The target is a phage tail assembly protein from Pseudomonadota, possibly a single domain of it. The starting binder is a nanobody of 118 residues. Residues are numbered sequentially along each chain as shown, so binder numbers do not follow an antibody numbering scheme.

Target sequence: MVAKITKPAGADEDKKDLPAWLKPGDGFVDVVLSRALDLSGSKTTVLRVREVTVDDQLTVEEMKGSEARKEISLFANLCEVSPADIAKLPLRDYARLQASLGVFTD

Starting binder sequence: QVQLQESGGGLVQAGGSLRLSCAGSGRLSSGSLLAWFRQAPGKEREFVSSIGWGNGSTVYRDSVKGRFTIARDNAANAVYLQMNSLKPEDTAVYYCAALDIRRVRTYWGQGTQVTVSS

Folding the sequences together gives this model.
Amino acid sequence: MVAKITKPAGADEDKKDLPAWLKPGDGFVDVVLSRALDLSGSKTTVLRVREVTVDDQLTVEEMKGSEARKEISLFANLCEVSPADIAKLPLRDYARLQASLGVFTD
Amino acid sequence: QVQLQESGGGLVQAGGSLRLSCAGSGRLSSGSLLAWFRQAPGKEREFVSSIGWGNGSTVYRDSVKGRFTIARDNAANAVYLQMNSLKPEDTAVYYCAALDIRRVRTYWGQGTQVTVSS
Repeated sequence: MVAKITKPAGADEDKKDLPAWLKPGDGFVDVVLSRALDLSGSKTTVLRVREVTVDDQLTVEEMKGSEARKEISLFANLCEVSPADIAKLPLRDYARLQASLGVFTD
Repeated sequence: QVQLQESGGGLVQAGGSLRLSCAGSGRLSSGSLLAWFRQAPGKEREFVSSIGWGNGSTVYRDSVKGRFTIARDNAANAVYLQMNSLKPEDTAVYYCAALDIRRVRTYWGQGTQVTVSS
């Protein structure tokens, strides 16, 4: 008598086909930077992006400034770093942050 | 550009049910959150529920958990709010909102009135 094979639980769709530099967790995603960066005096290789909420967006949306400046402020809040730290990121690492938002909504 | 139109509001007795619909025109991306807010007279607009357009993950304010259910229909470009066990405290104008996280932009509907009589 053969025990029934239990199919694996459906794959976590938020993790399928993710780049190696996106590491999802419980209520956050860790973004691996393309190289170690000096952010506010600390050598940083990973930025943790907290799960974005509706309140996070509405709070930032009310700020003055361009869409780009608001997005920088949103990432600063989610990563718990200064807007200046976000603004200094190499564009490839900034693009990694932008991609991380898809983990929360896809 | 996204436009949202709510429908399904009305007058209902306490304990009753209503189903709100939010029809979107324009493309909703997988990176959007769809949300219901409500505003009673003299009160601030408050969050009710949200759903991820892509992944279907839901969030509810505590006071509506177990009574309200948010759902999406990607093919119909629509979001719904099933409201059960309605209380007079649920009386408000209900607004549908689409939040484009990447652009940090929110699109609002015009609102639909829900009135719960005791």

The starting design has a standard nanobody framework, with glycines in CDR1 and CDR2 and a CDR3 that mixes nonpolar and charged residues. The model does not settle on one way for it to sit on the target, so no starting contact can be trusted. All the structures and binding outcomes described here are computational predictions; none has been measured in an experiment. Each mutant is compared with the template, the best design up to that point.

### Mutant 1: S32K, G54D, L99Y, D100S

This mutant combines S32K in CDR1, G54D in CDR2, and L99Y and D100S in CDR3. It is expected to be a weaker binder than the template, which stays unchanged. The substitutions add a positive charge at 32, put a negative charge on a former glycine at 54, replace a nonpolar side chain with a larger aromatic one at 99, and remove a negative charge at 100. Neither design has a dependable pose, so the contacts cannot say which change matters, and the four effects cannot be separated.

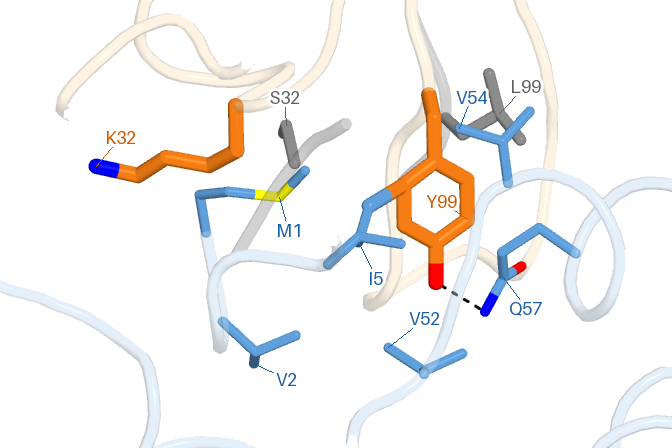
Close-up of L99Y and S32K, with the old side chains in gray, the new ones in orange and target residues including V52, V54 and Q57 in blue. Here and below, any dashes link polar atoms that lie close in one sampled model; some don't hold up in repeat predictions, and the text doesn't count them.

### Mutant 2: R105Q

R105Q, a single substitution late in CDR3, is expected to hurt. The template is kept. Glutamine is still polar and can form hydrogen bonds, but it lacks arginine's positive charge and is shorter. Because this is the only change, the predicted loss belongs to position 105. Without a settled pose, what R105 does on the target is unclear, so the lost charge is only a possible reason.

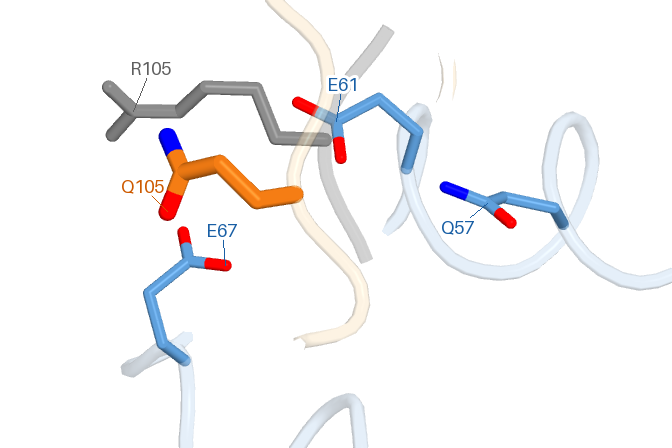
Close-up of R105Q, with target residues Q57, E61 and E67 drawn.

### Mutant 3: G52Q

G52Q places a long polar side chain in CDR2 where the template has none. The mutant is less likely to bind, by the model, and the template does not change. Glycine is the smallest residue, so the added bulk of glutamine could plausibly account for the result. With no settled pose before or after, the contacts cannot confirm it.

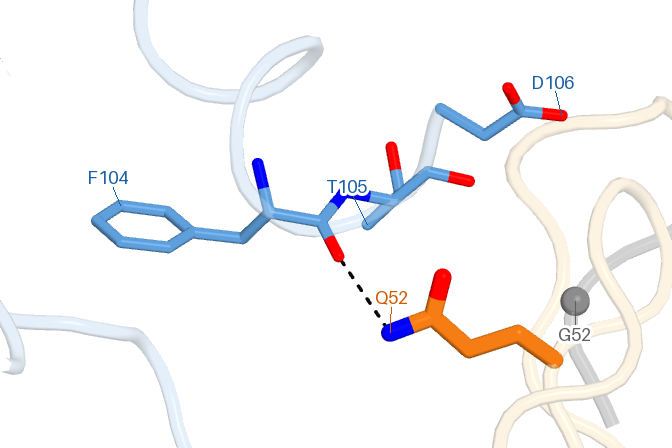
Close-up of G52Q, with target residues F104, T105 and D106 drawn.

### Mutant 4: G54N, I101Q, R102N, T106Q

Here G54N in CDR2 is joined by I101Q, R102N and T106Q in CDR3. The result is a poorer predicted binder, and the template carries on as before. Taken together, the changes make CDR3 more polar and less charged: I101 loses its nonpolar side chain, and R102 loses its positive charge. That shift may be unfavorable, but no reliable contacts exist to test the idea, and no single substitution can be blamed.

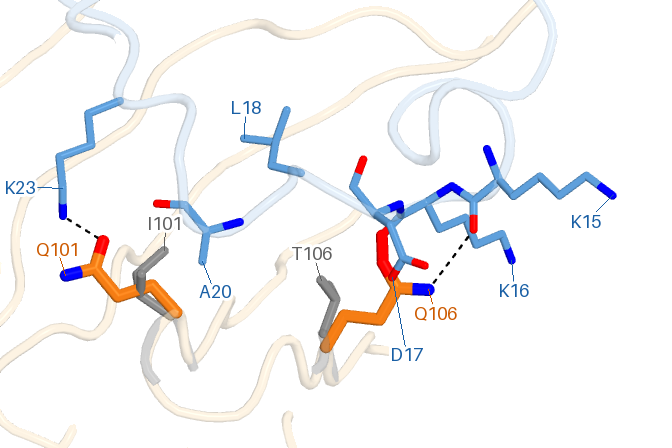
Close-up of I101Q and T106Q, with the old binder laid onto the new pose and target residues including K15, D17 and L18 drawn.

### Mutant 5: I101L

I101L exchanges one nonpolar side chain for another of the same size but different branching, in the middle of CDR3. The modelled interaction gets stronger, and this mutant becomes the template. The model now gives the binder a definite placement: L101 lies against the target's V52, in a loop, and Q57, in a helix. A nonpolar side chain suits V52, but isoleucine is nonpolar too. The contacts therefore do not explain why the model prefers leucine, since I101 had no dependable position to compare.

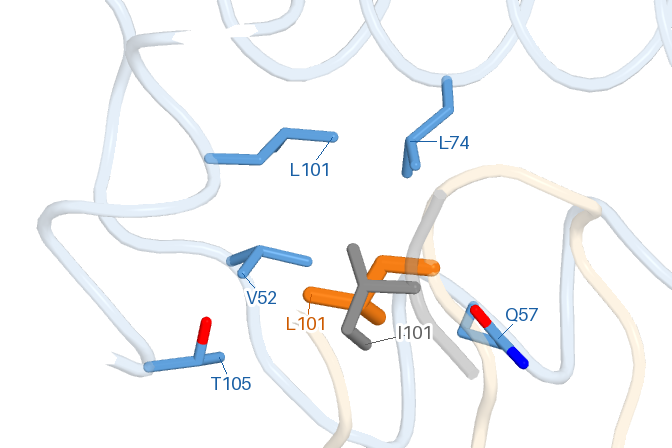
Close-up of I101L, with target residues V52, Q57, L74, L101 and T105 drawn.

### Mutant 6: G31L, S50V, L101E

This mutant carries G31L in CDR1, S50V in CDR2 and L101E in CDR3. It is expected to be a much weaker binder, and the template is retained. In the template, G31 makes slight contact with the target's T105 and D106, S50 touches V54 lightly, and L101 rests on V52 and Q57. The mutant has no settled pose. One likely contributor is L101E, which would set a negative charge against nonpolar V52, though the other two substitutions may share the blame.

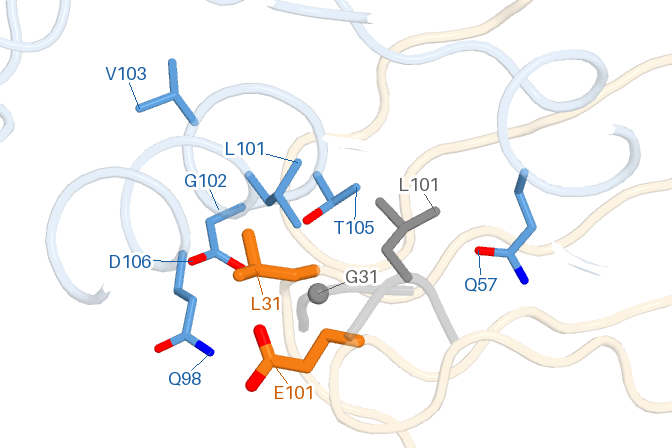
Close-up of L101E and G31L laid onto the earlier design's pose, with target residues including Q57, L101, T105 and D106 drawn.

### Mutant 7: G52R

G52R puts a long, positively charged side chain on a CDR2 glycine. By the model, the mutant is far less likely to bind, so the template stands. G52 makes only a light contact with the target's T105, and the dependable placement is lost once arginine replaces it. Arginine's bulk probably does not fit so close to the target. The earlier G52Q, also large, was predicted to be unfavorable as well.

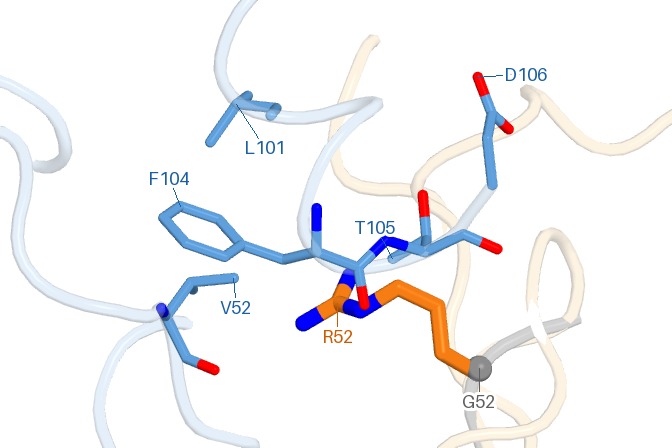
Close-up of G52R laid onto the earlier design's pose, with target residues including F104, T105 and D106 drawn.

### Mutant 8: R103E

R103E reverses a charge in CDR3. The modelled interaction gets much weaker, and the template remains in place. R103 lies against the target's E67, a pairing of opposite charges. Glutamate would bring a second negative charge to the same place, so repulsion is a reasonable inference for the predicted loss. The mutant itself has no reliable pose in which to see it.

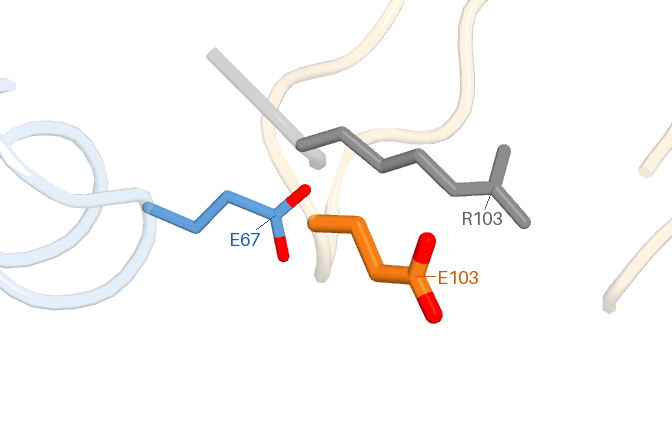
Close-up of R103E, with target residue E67 drawn.

### Mutant 9: L33M

L33M replaces a branched nonpolar side chain in CDR1 with a slimmer, more flexible one. It is expected to hurt badly, and the template is not replaced. L33 rests on the target's T105, a contact that methionine should in principle be able to make. Yet the mutant has no dependable pose. The size of the predicted loss is not explained by the contacts, because both residues are nonpolar and similar in bulk.

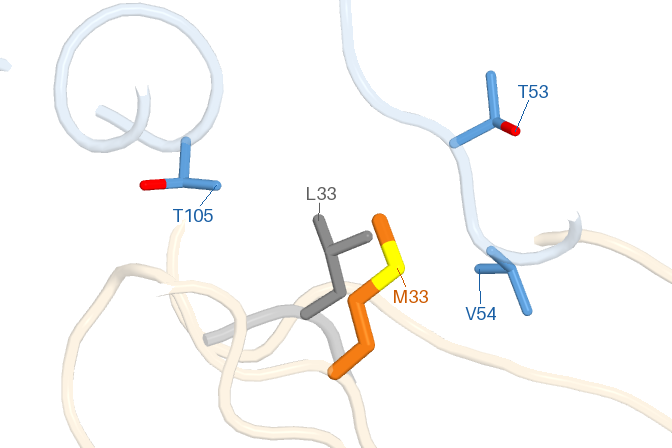
Close-up of L33M, with target residues T53, V54 and T105 drawn.

### Mutant 10: N55S, D100L, R102S

N55S in CDR2 is combined with D100L and R102S in CDR3. This is a far poorer predicted binder, and the template is unchanged. N55 is a busy residue: its side chain hydrogen-bonds to the backbone of the target's F104, its backbone pairs with that of T105, and it also lies against T105 and D106. R102 forms a salt bridge with E71 and rests on Q98, while D100 only grazes Q57. Serine's shorter side chain may not reach F104 as asparagine's does, but the three effects cannot be told apart.

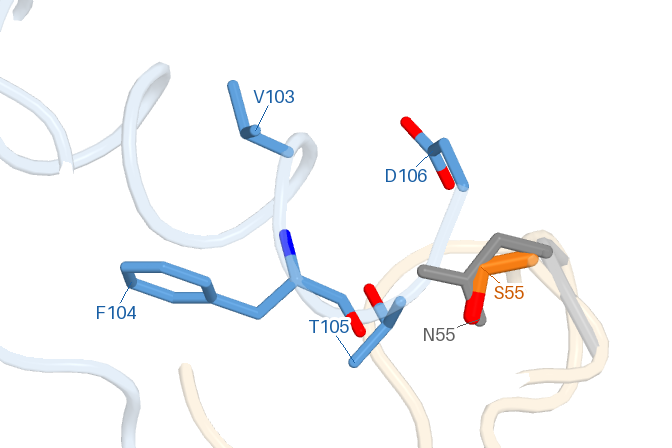
Close-up of N55S laid onto the earlier design's pose, with target residues V103, F104, T105 and D106 drawn.

### Mutant 11: L101A, R102Y, R105T

All three substitutions, L101A, R102Y and R105T, fall in CDR3. The mutant is expected to be a much weaker binder, leaving the template as it was. L101 covers the target's V52 and Q57, R102 holds E71 through a salt bridge and rests on Q98, and the backbone of R105 hydrogen-bonds to Q57. None of these contacts can be confirmed in the mutant. Alanine is nonpolar but small, so it probably covers less of V52 and Q57; how much the other two changes add is unknown.

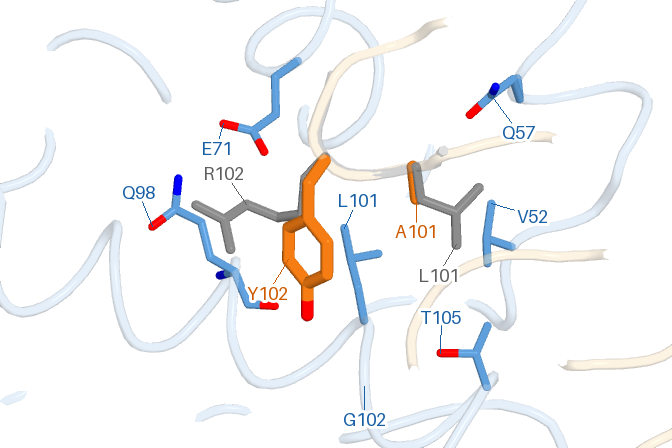
Close-up of R102Y and L101A laid onto the earlier design's pose, with target residues including V52, Q57, E71 and Q98 drawn.

### Mutant 12: G31H, D100V, R103E, T106S

This mutant joins G31H in CDR1 to D100V, R103E and T106S in CDR3. As a set they are expected to help, and the mutant becomes the template. H31 now lies against the target's L101 and G102 and hydrogen-bonds to D106 through both side chain and backbone. V100 still only skims Q57, as D100 did. S106 keeps side-chain and backbone hydrogen bonds to E61 but gives up T106's contacts with Q57 and L58. E103 sits near E67, a pairing of like charges, yet the set is predicted to be better overall.

The pose also shifts. V59 gains contact with the target's A3 and I5, the T58 backbone pairs with that of T6, and V104 leaves Q57. A plausible source of the gain is H31, whose polar ring can bond to acidic D106 where glycine has no side chain, but no variant isolates it.

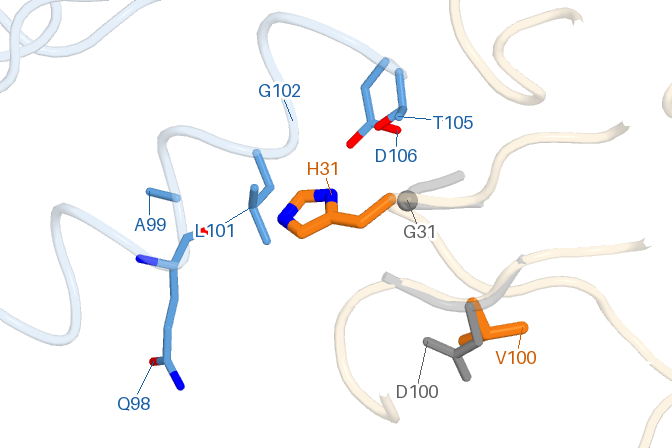
Close-up of G31H and D100V, with the old binder laid onto the new pose and target residues including L101, G102, T105 and D106 drawn.

### Mutant 13: H31N, G56Y, V59I, L101Y

H31N sits in CDR1, G56Y and V59I in CDR2, and L101Y in CDR3. Together they are expected to hurt severely, and the template is kept. They put at risk H31's bonds to the target's D106, V59's contact with A3 and I5, and L101's contact with V52, Q57 and the target's own L101. G56 has only a faint contact with P8. Tyrosine at 101 is larger and more polar than leucine, which may suit this contact poorly, though the combined result does not single it out.

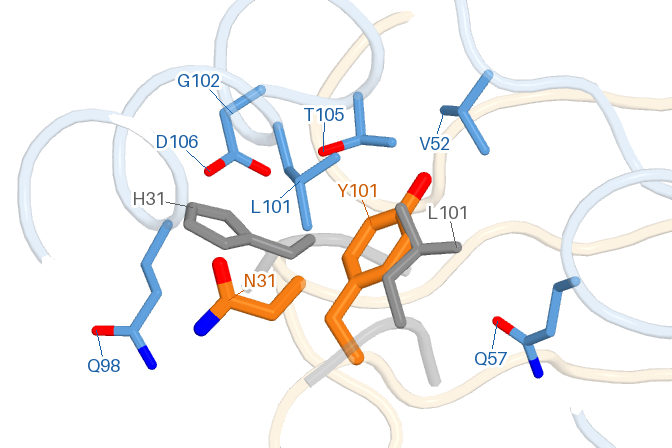
Close-up of L101Y and H31N laid onto the earlier design's pose, with target residues including V52, Q57, L101 and D106 drawn.

### Mutant 14: S30G, L33R, N55I, L99G

This mutant has S30G and L33R in CDR1, N55I in CDR2 and L99G in CDR3. The model rates it far less likely to bind, and the template holds. L33 rests on the target's V54 and T105, and L99 on V54, Q57 and L58. N55 bonds to F104 and T105, while S30 only brushes D106. L33R and L99G each take a nonpolar side chain away from V54, which may be part of the predicted loss, but the four changes cannot be separated.

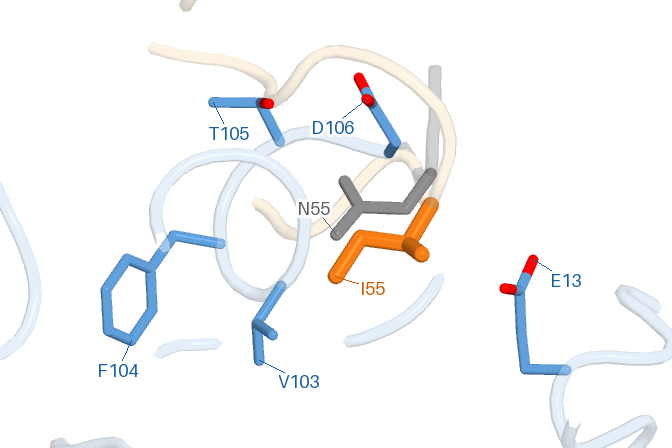
Close-up of N55I laid onto the earlier design's pose, with target residues including F104, T105 and D106 drawn.

### Mutant 15: S29P, L33M, V59M

S29P and L33M lie in CDR1, and V59M in CDR2. The mutant is a better predicted binder and becomes the template. Residue 29 has no steady contact with the target before or after. M33 keeps L33's place against V54 and T105. M59 leaves A3 and I5 and rests on E51 and T53 instead, perhaps helped by methionine's longer, flexible side chain.

Some contacts disappear: the T58 backbone pairing with T6, and R102's salt bridge with E71 and contact with Q98. The prediction improves regardless, so R102's contacts do not seem essential here. L33M alone was strongly unfavorable in an earlier template, so its predicted effect appears to depend on its surroundings.

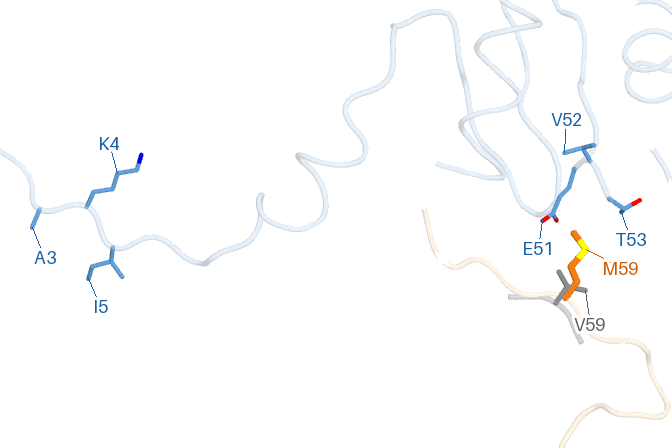
Close-up of V59M, with target residues including A3, I5, E51 and T53 drawn.

### Mutant 16: S30D, N55Q, L99F, S106R

S30D in CDR1, N55Q in CDR2, and L99F and S106R in CDR3 make up this mutant. The modelled interaction becomes far weaker, and the template is not replaced. At risk are N55's bonds to the target's F104 and T105, L99's contact with V54, Q57 and L58, and S106's hydrogen bonds to E61; S30 is only lightly in touch with D106. Every new side chain is larger than the one it replaces, so crowding is a reasonable inference, with the share of each substitution unknown.

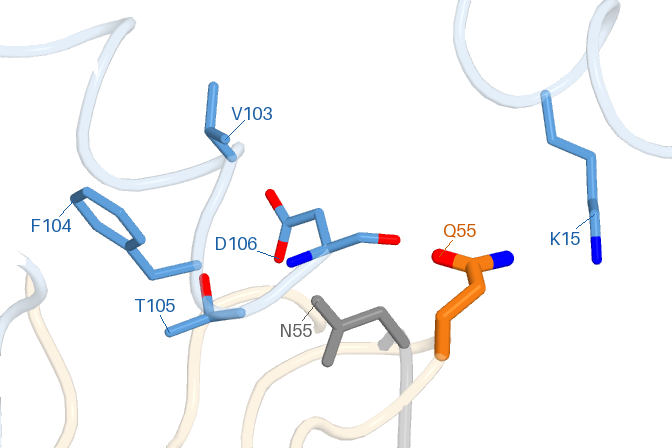
Close-up of N55Q laid onto the earlier design's pose, with target residues including F104, T105 and D106 drawn.

### The final design and what the target favors

The best design is the mutant with S29P, L33M and V59M, which also carries the earlier G31H, D100V, I101L, R103E and T106S. It is expected to be a far stronger binder than the starting design, and its modelled pose is confident.

Final binder sequence: QVQLQESGGGLVQAGGSLRLSCAGSGRLPSHSMLAWFRQAPGKEREFVSSIGWGNGSTMYRDSVKGRFTIARDNAANAVYLQMNSLKPEDTAVYYCAALVLREVRSYWGQGTQVTVSS

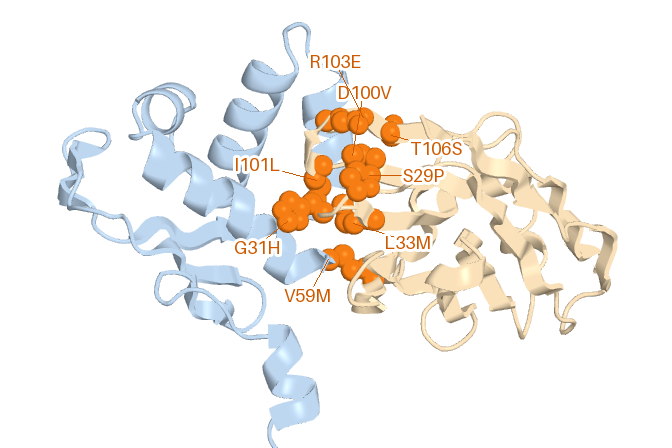
The whole final complex, with the target in pale blue, the binder in pale orange and the side chains that differ from the start as orange spheres.

The predictions favor a binder that covers the nonpolar residues V52, V54 and L58 of the target while bonding to the polar and acidic residues beside them. L99 and L101 in CDR3 carry much of this contact, with M33 and the framework residues F37, F47 and W108 adding to it. Position 101 favors leucine: isoleucine is predicted to be worse in a direct comparison, and glutamine, glutamate, alanine and tyrosine all appear in poorer mutants, though always alongside other changes. At 99, tyrosine, glycine and phenylalanine fare no better, with the same caution. At 33, methionine is acceptable in the final setting but not in every one.

The end of the target chain, F104 to D106, favors hydrogen bonding. N55 is the residue to keep, since serine, isoleucine and glutamine all occur in much poorer mutants, never alone. H31 suits D106 in the model. Nearby, G52 is best left as glycine, because both large replacements are predicted to hurt when tested singly. G54, whose backbone pairs with T105, also looks best left alone, though it was changed only in company.

Along the acidic helix face, R105 forms a salt bridge with E67 and a backbone hydrogen bond to Q57, and its replacement by glutamine alone is predicted to hurt. A small hydroxyl residue suits position 106, where serine bonds to E61. Negative charge near E67 deserves caution: R103E alone was strongly unfavorable, yet it is tolerated within the final combination. The broader advice from these predictions is to keep the nonpolar center nonpolar, avoid bulk at G52, and retest single substitutions when the surrounding residues change.